Side-chain swaps in a minibinder against a putative phage metallopeptidase domain-containing protein from Thermoprotei

Target sequence, possibly a single domain of the protein: MRENIVSRIRYEPARDVESLARDIVSKLGMNWIRLDNVGFIRSYGSRSSAVARIYGLPRVFQSAFGLEPLYVIEVISEKYDSLQFERKVEVLIHELLHIPSNFSGGLRPHGRIVNGARVKKLARIYFMKKGS

Starting binder, 73 residues: ESFLSDEQFSPARLEKIREVLKNYPGGEELIQKLESVAAKLGSVSPEEKAKLLREAHDAIAMFVAANFAKQFQ

Co-folded model of the target and the binder:
């Protein structure tokens, strides 16, 4: 396990989160999200109060790797893993909404598009489609 | 799938990657992983290649999370 300078936070791939995000994107028609360019990670030992976080890969890395824009969604195990499934869906919808429609590598701020009311509306739609 | 292909593992690409990574904690470990993948890509089945590319994908994602947890841009 690799330690980093931020402390002894451990990271691992989050296959369950990736699978859920793919289902969300499919059922909600979030076609601008190129999921092959989104990484999904779980952290252990984070002291953040956040449940999940999203990052865009800095431009210098995109250039060095020769990559199109890339995003990483991290779930913080201590806050995320014990959530009810419905809350997990809401958390992921929120992070996915930060990805702008042009998939630019930047992040859409909180506001008209990224907000609690919209997250809950989209979650309701997701569950209607999942339940059918 | 993976956002990586053979293009990320050419010697010229890996050198550019190394120049950026040397400035970050955990960067040397990541470049060693990428170099290990590069050494194997030309001699493995398509299934094994996909697995190797996925391992590299995950290593990059973990590196990003570890280094940019305090930045939300």

The site on the target combines a strand surface (Y11, P13, V38, G39, I41, R53, Y55, V72), a helical segment presenting F61, S63, A64 and F65, and loops carrying D36, N37, P58, G66, L67 and L70. The charged residues R15, E18 and R22 lie on another target helix. The binder meets this site mainly through its first and third helices and its N-terminal loop.

All structures and effects described here come from computation, and none from experiment. Each step is compared with the template, the best design up to that point.

Step 1 swaps H to F at position 57 and is computed to be strongly favorable. Histidine, in the binder's third helix, only grazes target D36, V38 and G39, whereas phenylalanine packs against V38, G39 and L70. A flat, nonpolar ring probably suits the surface left open by the glycine and bordered by aliphatic side chains. The gain comes despite the loss of a backbone hydrogen bond between binder F3 and target D36. This variant becomes the template.

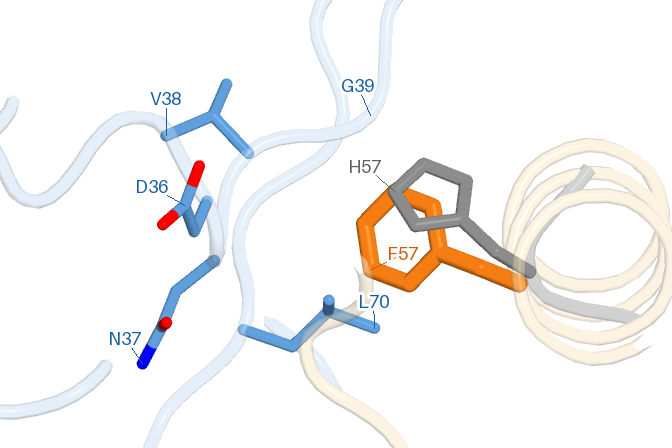
H to F at binder position 57 beside target V38, G39 and L70, with the old side chain in gray, the new one in orange and target residues in blue. Dashes in these pictures mark polar contacts in a single prediction; only those that persist from model to model count as bonds in the text.

Step 2, E to K at position 1, is computed to be neutral. The glutamate at the binder's N terminus lies near the like charge of target D36. Lysine removes that pairing but makes only glancing contact with D36, and a charge on a mobile chain end may count for little. The template is unchanged.

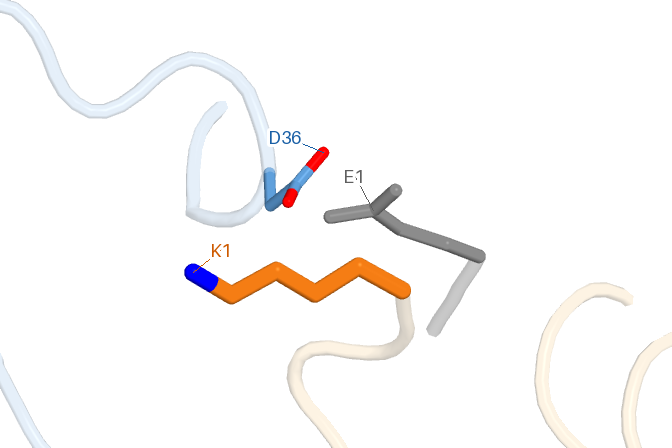
E to K at binder position 1, near target D36.

In step 3, swapping F to N at position 72 is computed to be favorable. The phenylalanine, in the binder's C-terminal loop, rests on target Y55, while asparagine has no persistent partner on the target. The contacts do not explain why giving up this packing helps. N72 is carried forward.

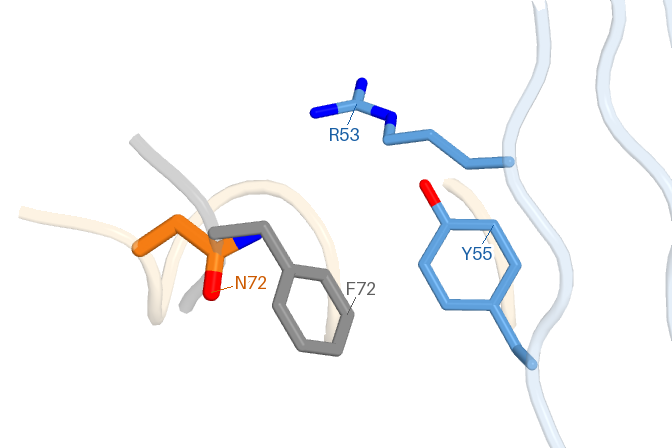
F to N at binder position 72, with target R53 and Y55.

Step 4 combines E to K at position 1, F to S at position 3 and F to M at position 68, and the set is computed to be favorable. Binder K1 now packs against target D36. At position 3, serine gives up the ring's contacts with target L67, E68 and L70, stays against N37, and restores the backbone hydrogen bond to D36. At position 68, methionine keeps the packing on target Y55 and P58 but no longer reaches F61. Elsewhere, binder F57 gains contact with target N37, and binder L21 with target F65.

The lysine was neutral alone on an earlier template, which suggests that the other swaps matter more, but neither is tested separately. All three enter the template.

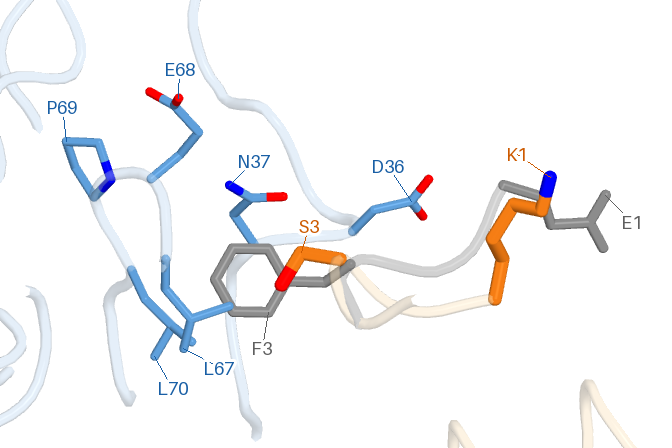
F to S at binder position 3 and E to K at position 1, with target D36, N37, L67, E68 and L70.

Step 5 swaps K to M at position 70, with no computed change. Neither side chain at this binder loop position holds a contact with the target, so replacing a charge with a nonpolar group has little to act on. The template keeps K70.

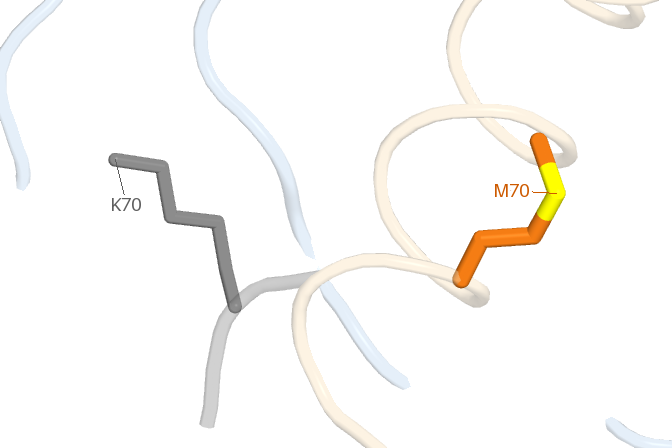
K to M at binder position 70, with the old binder overlaid on the new pose and no target residue close enough to draw.

Step 6 brings together L to Y at position 4, L to I at position 34 and V to F at position 64. The combination is computed to be strongly unfavorable. Binder Y4 lies on target L67 as the leucine did, and I34, in the second helix, moves into contact with target F65. In the third helix, valine 64 packs on target V72, while phenylalanine also spreads over Y55, G56, L57 and P58.

Meanwhile, binder S3 trades its backbone hydrogen bond with target D36 for a hydrogen bond to N37, binder Q8 loses its bond to the backbone of target F65, and binder A61 leaves target I41. The larger ring may push the binder out of register, although no single swap can be blamed. The set is discarded.

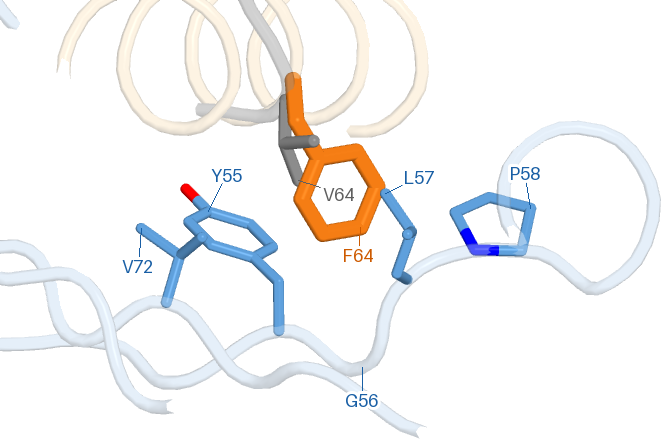
V to F at binder position 64, among target Y55, G56, L57, P58 and V72.

In step 7, A to F at position 65 is computed to be strongly unfavorable. The alanine in the binder's third helix sits against target Y11. Phenylalanine reaches I9, I41, Y55 and E74 as well, but binder A61, one helical turn away, loses its packing on target I41 and V72. The ring probably props the helix off the strands, so that its new contacts come at the expense of a close fit. Alanine stays.

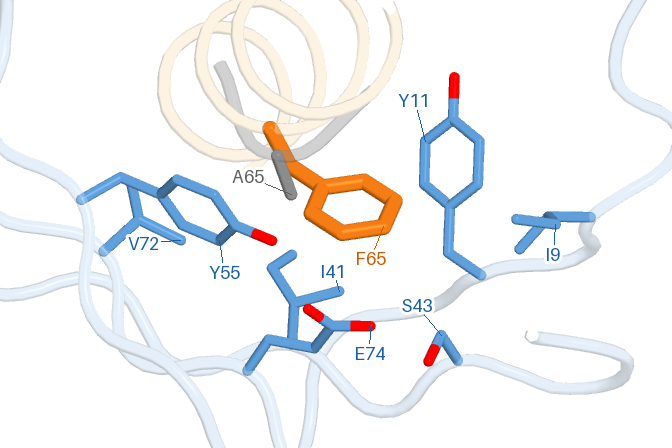
A to F at binder position 65, surrounded by target I9, Y11, I41, Y55 and E74.

Step 8, F to L at position 57, is computed to be unfavorable. Leucine keeps the contact with target L70 but loses N37, V38 and G39, and binder R54 comes near the like charge of target R22. Nonpolar character alone appears insufficient here, since a branched side chain does not cover the surface that the flat ring does. The template retains F57.

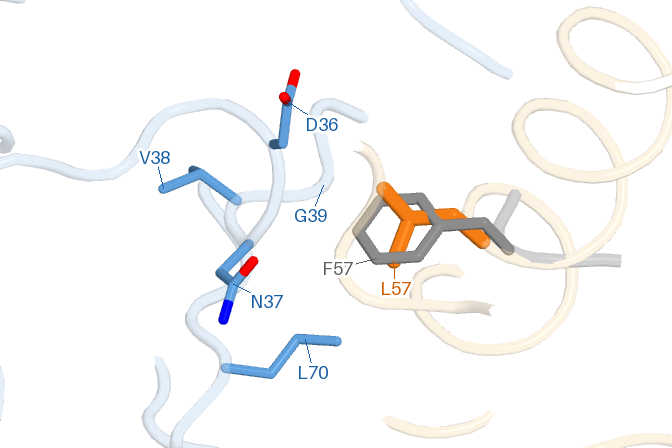
F to L at binder position 57, with target N37, V38, G39 and L70.

Swapping A to D at position 65, in step 9, is computed to be strongly unfavorable. The variant cannot be placed on the target with confidence, so its contacts are unknown. Aspartate would put a charge where a methyl group meets target Y11, near the nonpolar I41 and the acidic E74. Together with step 7, this suggests a tight space best filled by a small, uncharged residue. The swap is dropped.

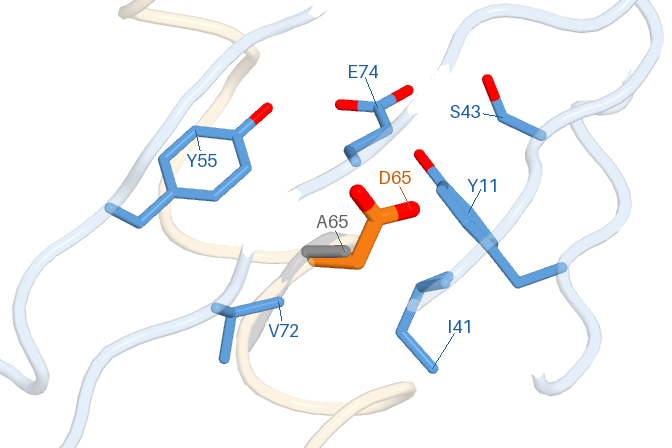
A to D at binder position 65, with the variant overlaid on the template's pose near target Y11, I41, Y55 and E74.

Step 10 swaps F to A at position 63 and is computed to be unfavorable. The binder's phenylalanine packs on target F61, and alanine is too short to keep a contact. Smaller shifts follow around target F65, which loses binder L21 and gains L34. The likely cost is the loss of ring-on-ring packing against the target's helical segment, and F63 remains in the template.

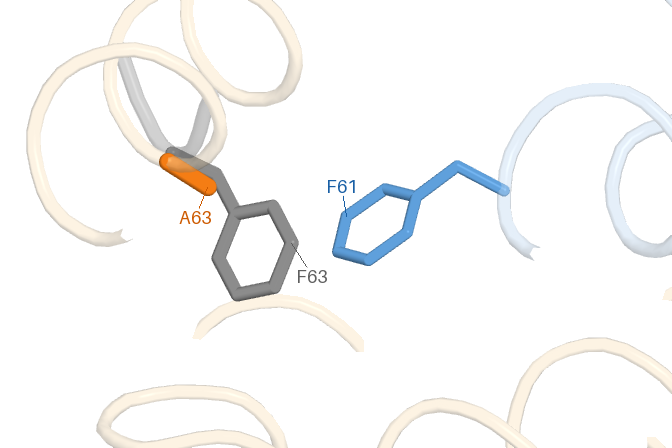
F to A at binder position 63, opposite target F61.

In step 11, F to W at position 57 is computed to be strongly unfavorable. Tryptophan still contacts target N37, V38 and L70, but not G39. That difference is modest for so large an effect, though the fused rings may be too broad to settle over the glycine. The swap is not kept.

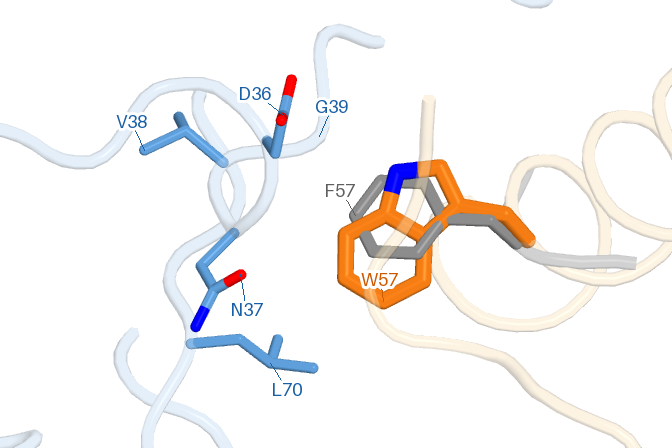
F to W at binder position 57, with target N37, V38, G39 and L70.

Step 12, K to N at position 1, is computed to make no appreciable difference. Lysine packs against target D36, and asparagine only brushes it. As in step 2, the charge at the binder's first position seems to matter little. The template keeps K1.

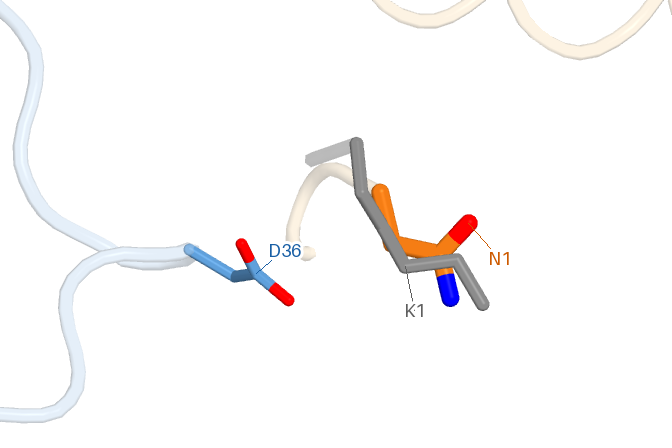
K to N at binder position 1, near target D36.

Step 13 swaps Q to H at position 8, F to I at position 57 and A to V at position 66, which together are computed to be strongly unfavorable. Glutamine 8, in the binder's N-terminal loop, hydrogen bonds to the backbone of target F65 and G66, while histidine keeps only the bond to G66. Isoleucine 57 merely skims target V38, G39 and L70. Valine 66 packs on target Y11 much as alanine does. Binder S3 also loses its backbone bond to target D36.

The weaker packing at position 57 resembles that of leucine in step 8 and probably contributes, but the swaps are not separated. None is carried forward.

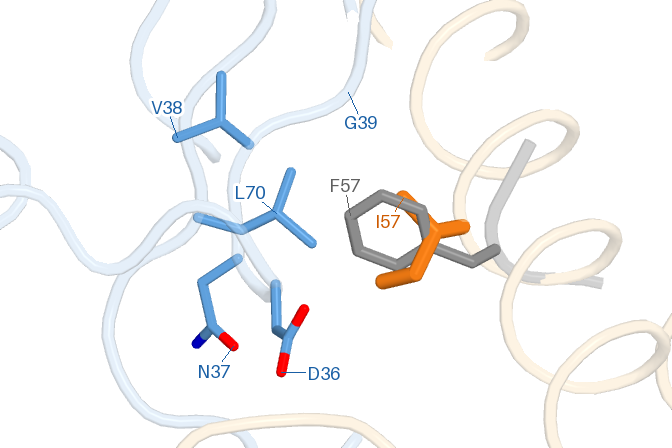
F to I at binder position 57, with target D36, N37, V38, G39 and L70.

In step 14, S to P at position 2 is computed to be neutral. Serine makes only a passing contact with target D36, and proline makes no lasting one. The neighboring binder S3 loses its backbone hydrogen bond to D36 without evident cost, which suggests that this bond is dispensable. The template stands.

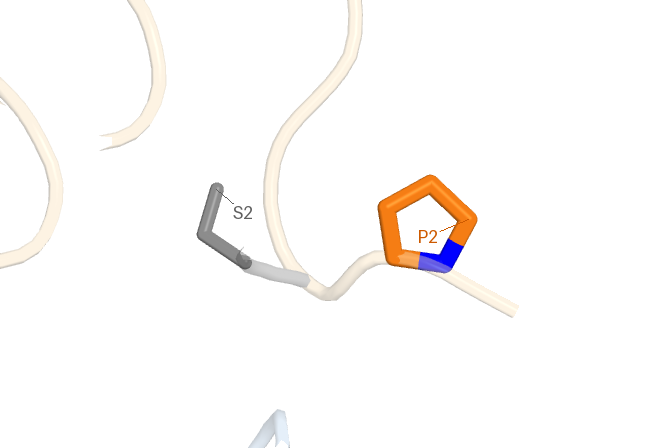
S to P at binder position 2, with the old binder overlaid on the new pose and no target residue within drawing range.

Step 15 combines Y to R at position 24, A to D at position 61 and N to M at position 72, and is computed to be strongly unfavorable. No reliable placement is obtained for this variant. In the template, binder Y24 packs on target F61, binder A61 sits on target I41 and V72, and binder N72 is only marginally in touch with target R53. Introducing charges at the nonpolar contacts of positions 24 and 61 is a plausible cause, but the individual effects are unknown. The swaps are set aside.

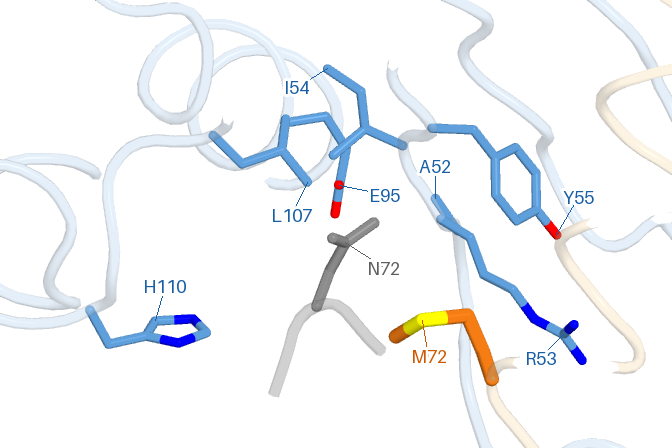
N to M at binder position 72, with the variant overlaid on the template's pose near target R53, I54, Y55 and H110.

Step 16, Q to L at position 73, leaves the computed result essentially unchanged. The binder's last residue stays clear of the target in either form, so the added nonpolar surface finds no partner. Q73 is retained.

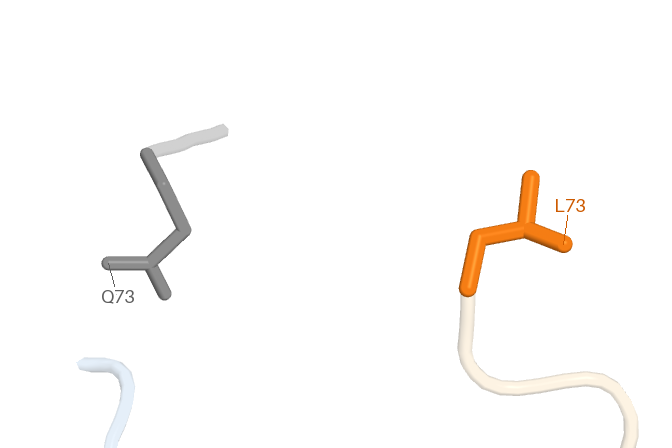
Q to L at binder position 73, with the old binder overlaid on the new pose and no target residue near enough to show.

Step 17 swaps F to H at position 57, restoring the starting residue, and is computed to be unfavorable. Histidine hydrogen bonds to the backbone of target V38 and packs on G39, but loses the packing on N37, V38 and L70. The polar bond apparently does not repay that loss. Among the residues tried here, only phenylalanine packs across this whole patch, and it stays in the template.

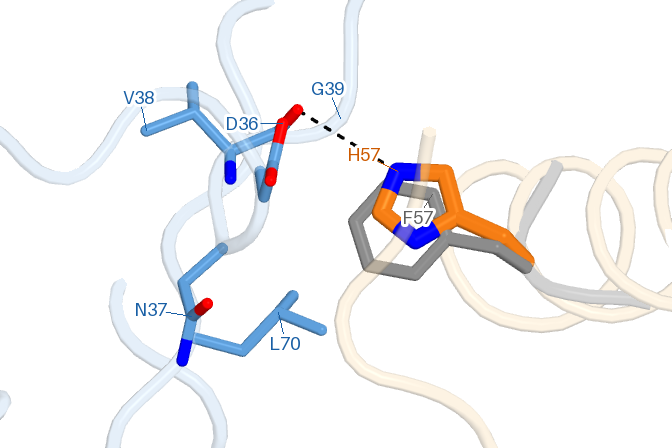
F to H at binder position 57, with target N37, V38, G39 and L70.

In step 18, R to E at position 13 is computed to be strongly unfavorable. The arginine, in the binder's first helix, hydrogen bonds to the backbone of target S63 and A64 and lies against F65. Glutamate hardly reaches A64, and binder Q8 also loses its bond to the backbone of target F65. Backbone carbonyls at the end of a helix favor a positively charged hydrogen-bond donor, which likely explains why a shorter, acidic side chain cannot stand in. Arginine is kept.

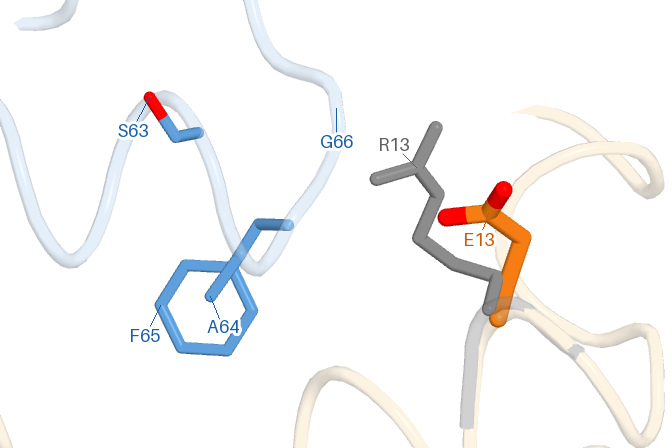
R to E at binder position 13, facing target S63, A64, F65 and G66.

Step 19 swaps L to K at position 4, F to V at position 63 and M to F at position 68, and the set is computed to be strongly unfavorable. The modelled complex is too uncertain to give contacts. In the template, binder L4 packs on target L67, binder F63 on target F61, and binder M68 on target Y55 and P58. Removing the ring at position 63 was already costly in step 10, and lysine would bring a charge against L67, while F68 was present in earlier templates. The share of each swap is unresolved, and none is adopted.

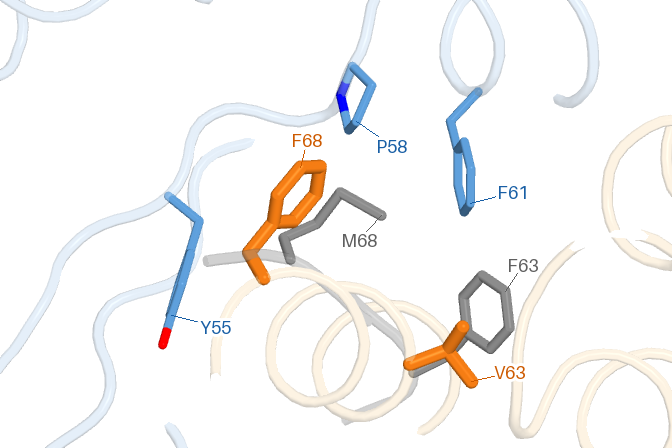
M to F at binder position 68 and F to V at position 63, with target Y55, P58 and F61.

The best design overall is the template from step 4. It carries E to K at position 1, F to S at position 3, H to F at position 57, F to M at position 68 and F to N at position 72. It is computed to be much more favorable than the starting binder, and its interface is predicted with confidence.

Final binder: KSSLSDEQFSPARLEKIREVLKNYPGGEELIQKLESVAAKLGSVSPEEKAKLLREAFDAIAMFVAANMAKQNQ

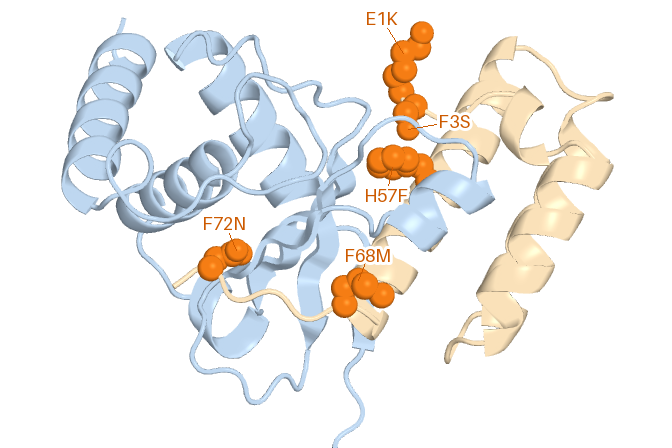
The whole final complex, with the target in pale blue, the binder in pale orange and the side chains that differ from the start as orange spheres.

For this target, the predictions favor a closely seated third helix with side chains matched in size to the surface. Binder position 57 does best with phenylalanine over target N37, V38, G39 and L70, ahead of histidine, leucine and tryptophan. Position 63 prefers its aromatic ring against target F61, and position 65 prefers alanine against target Y11. Small nonpolar residues at positions 61 and 64 also appear suitable, although they were changed only in combinations. In the first helix, position 13 favors arginine as a donor to the backbone of target S63 and A64.

The modelled interface also retains binder Q8 on the backbone of target F65 and G66, binder I17, V20, L21, Y24 and I60 around target F61 and F65, and salt bridges from binder R54 to target E18 and from binder D58 to target R15. None of these binder residues was swapped alone. Positions 1, 2, 70 and 73 tolerate the swaps tried, and position 72 does better with asparagine than with phenylalanine. The predictions argue against bulk or charge where the third helix meets the target's strands, against an acidic residue at position 13, and against enlarging a side chain merely to add contacts.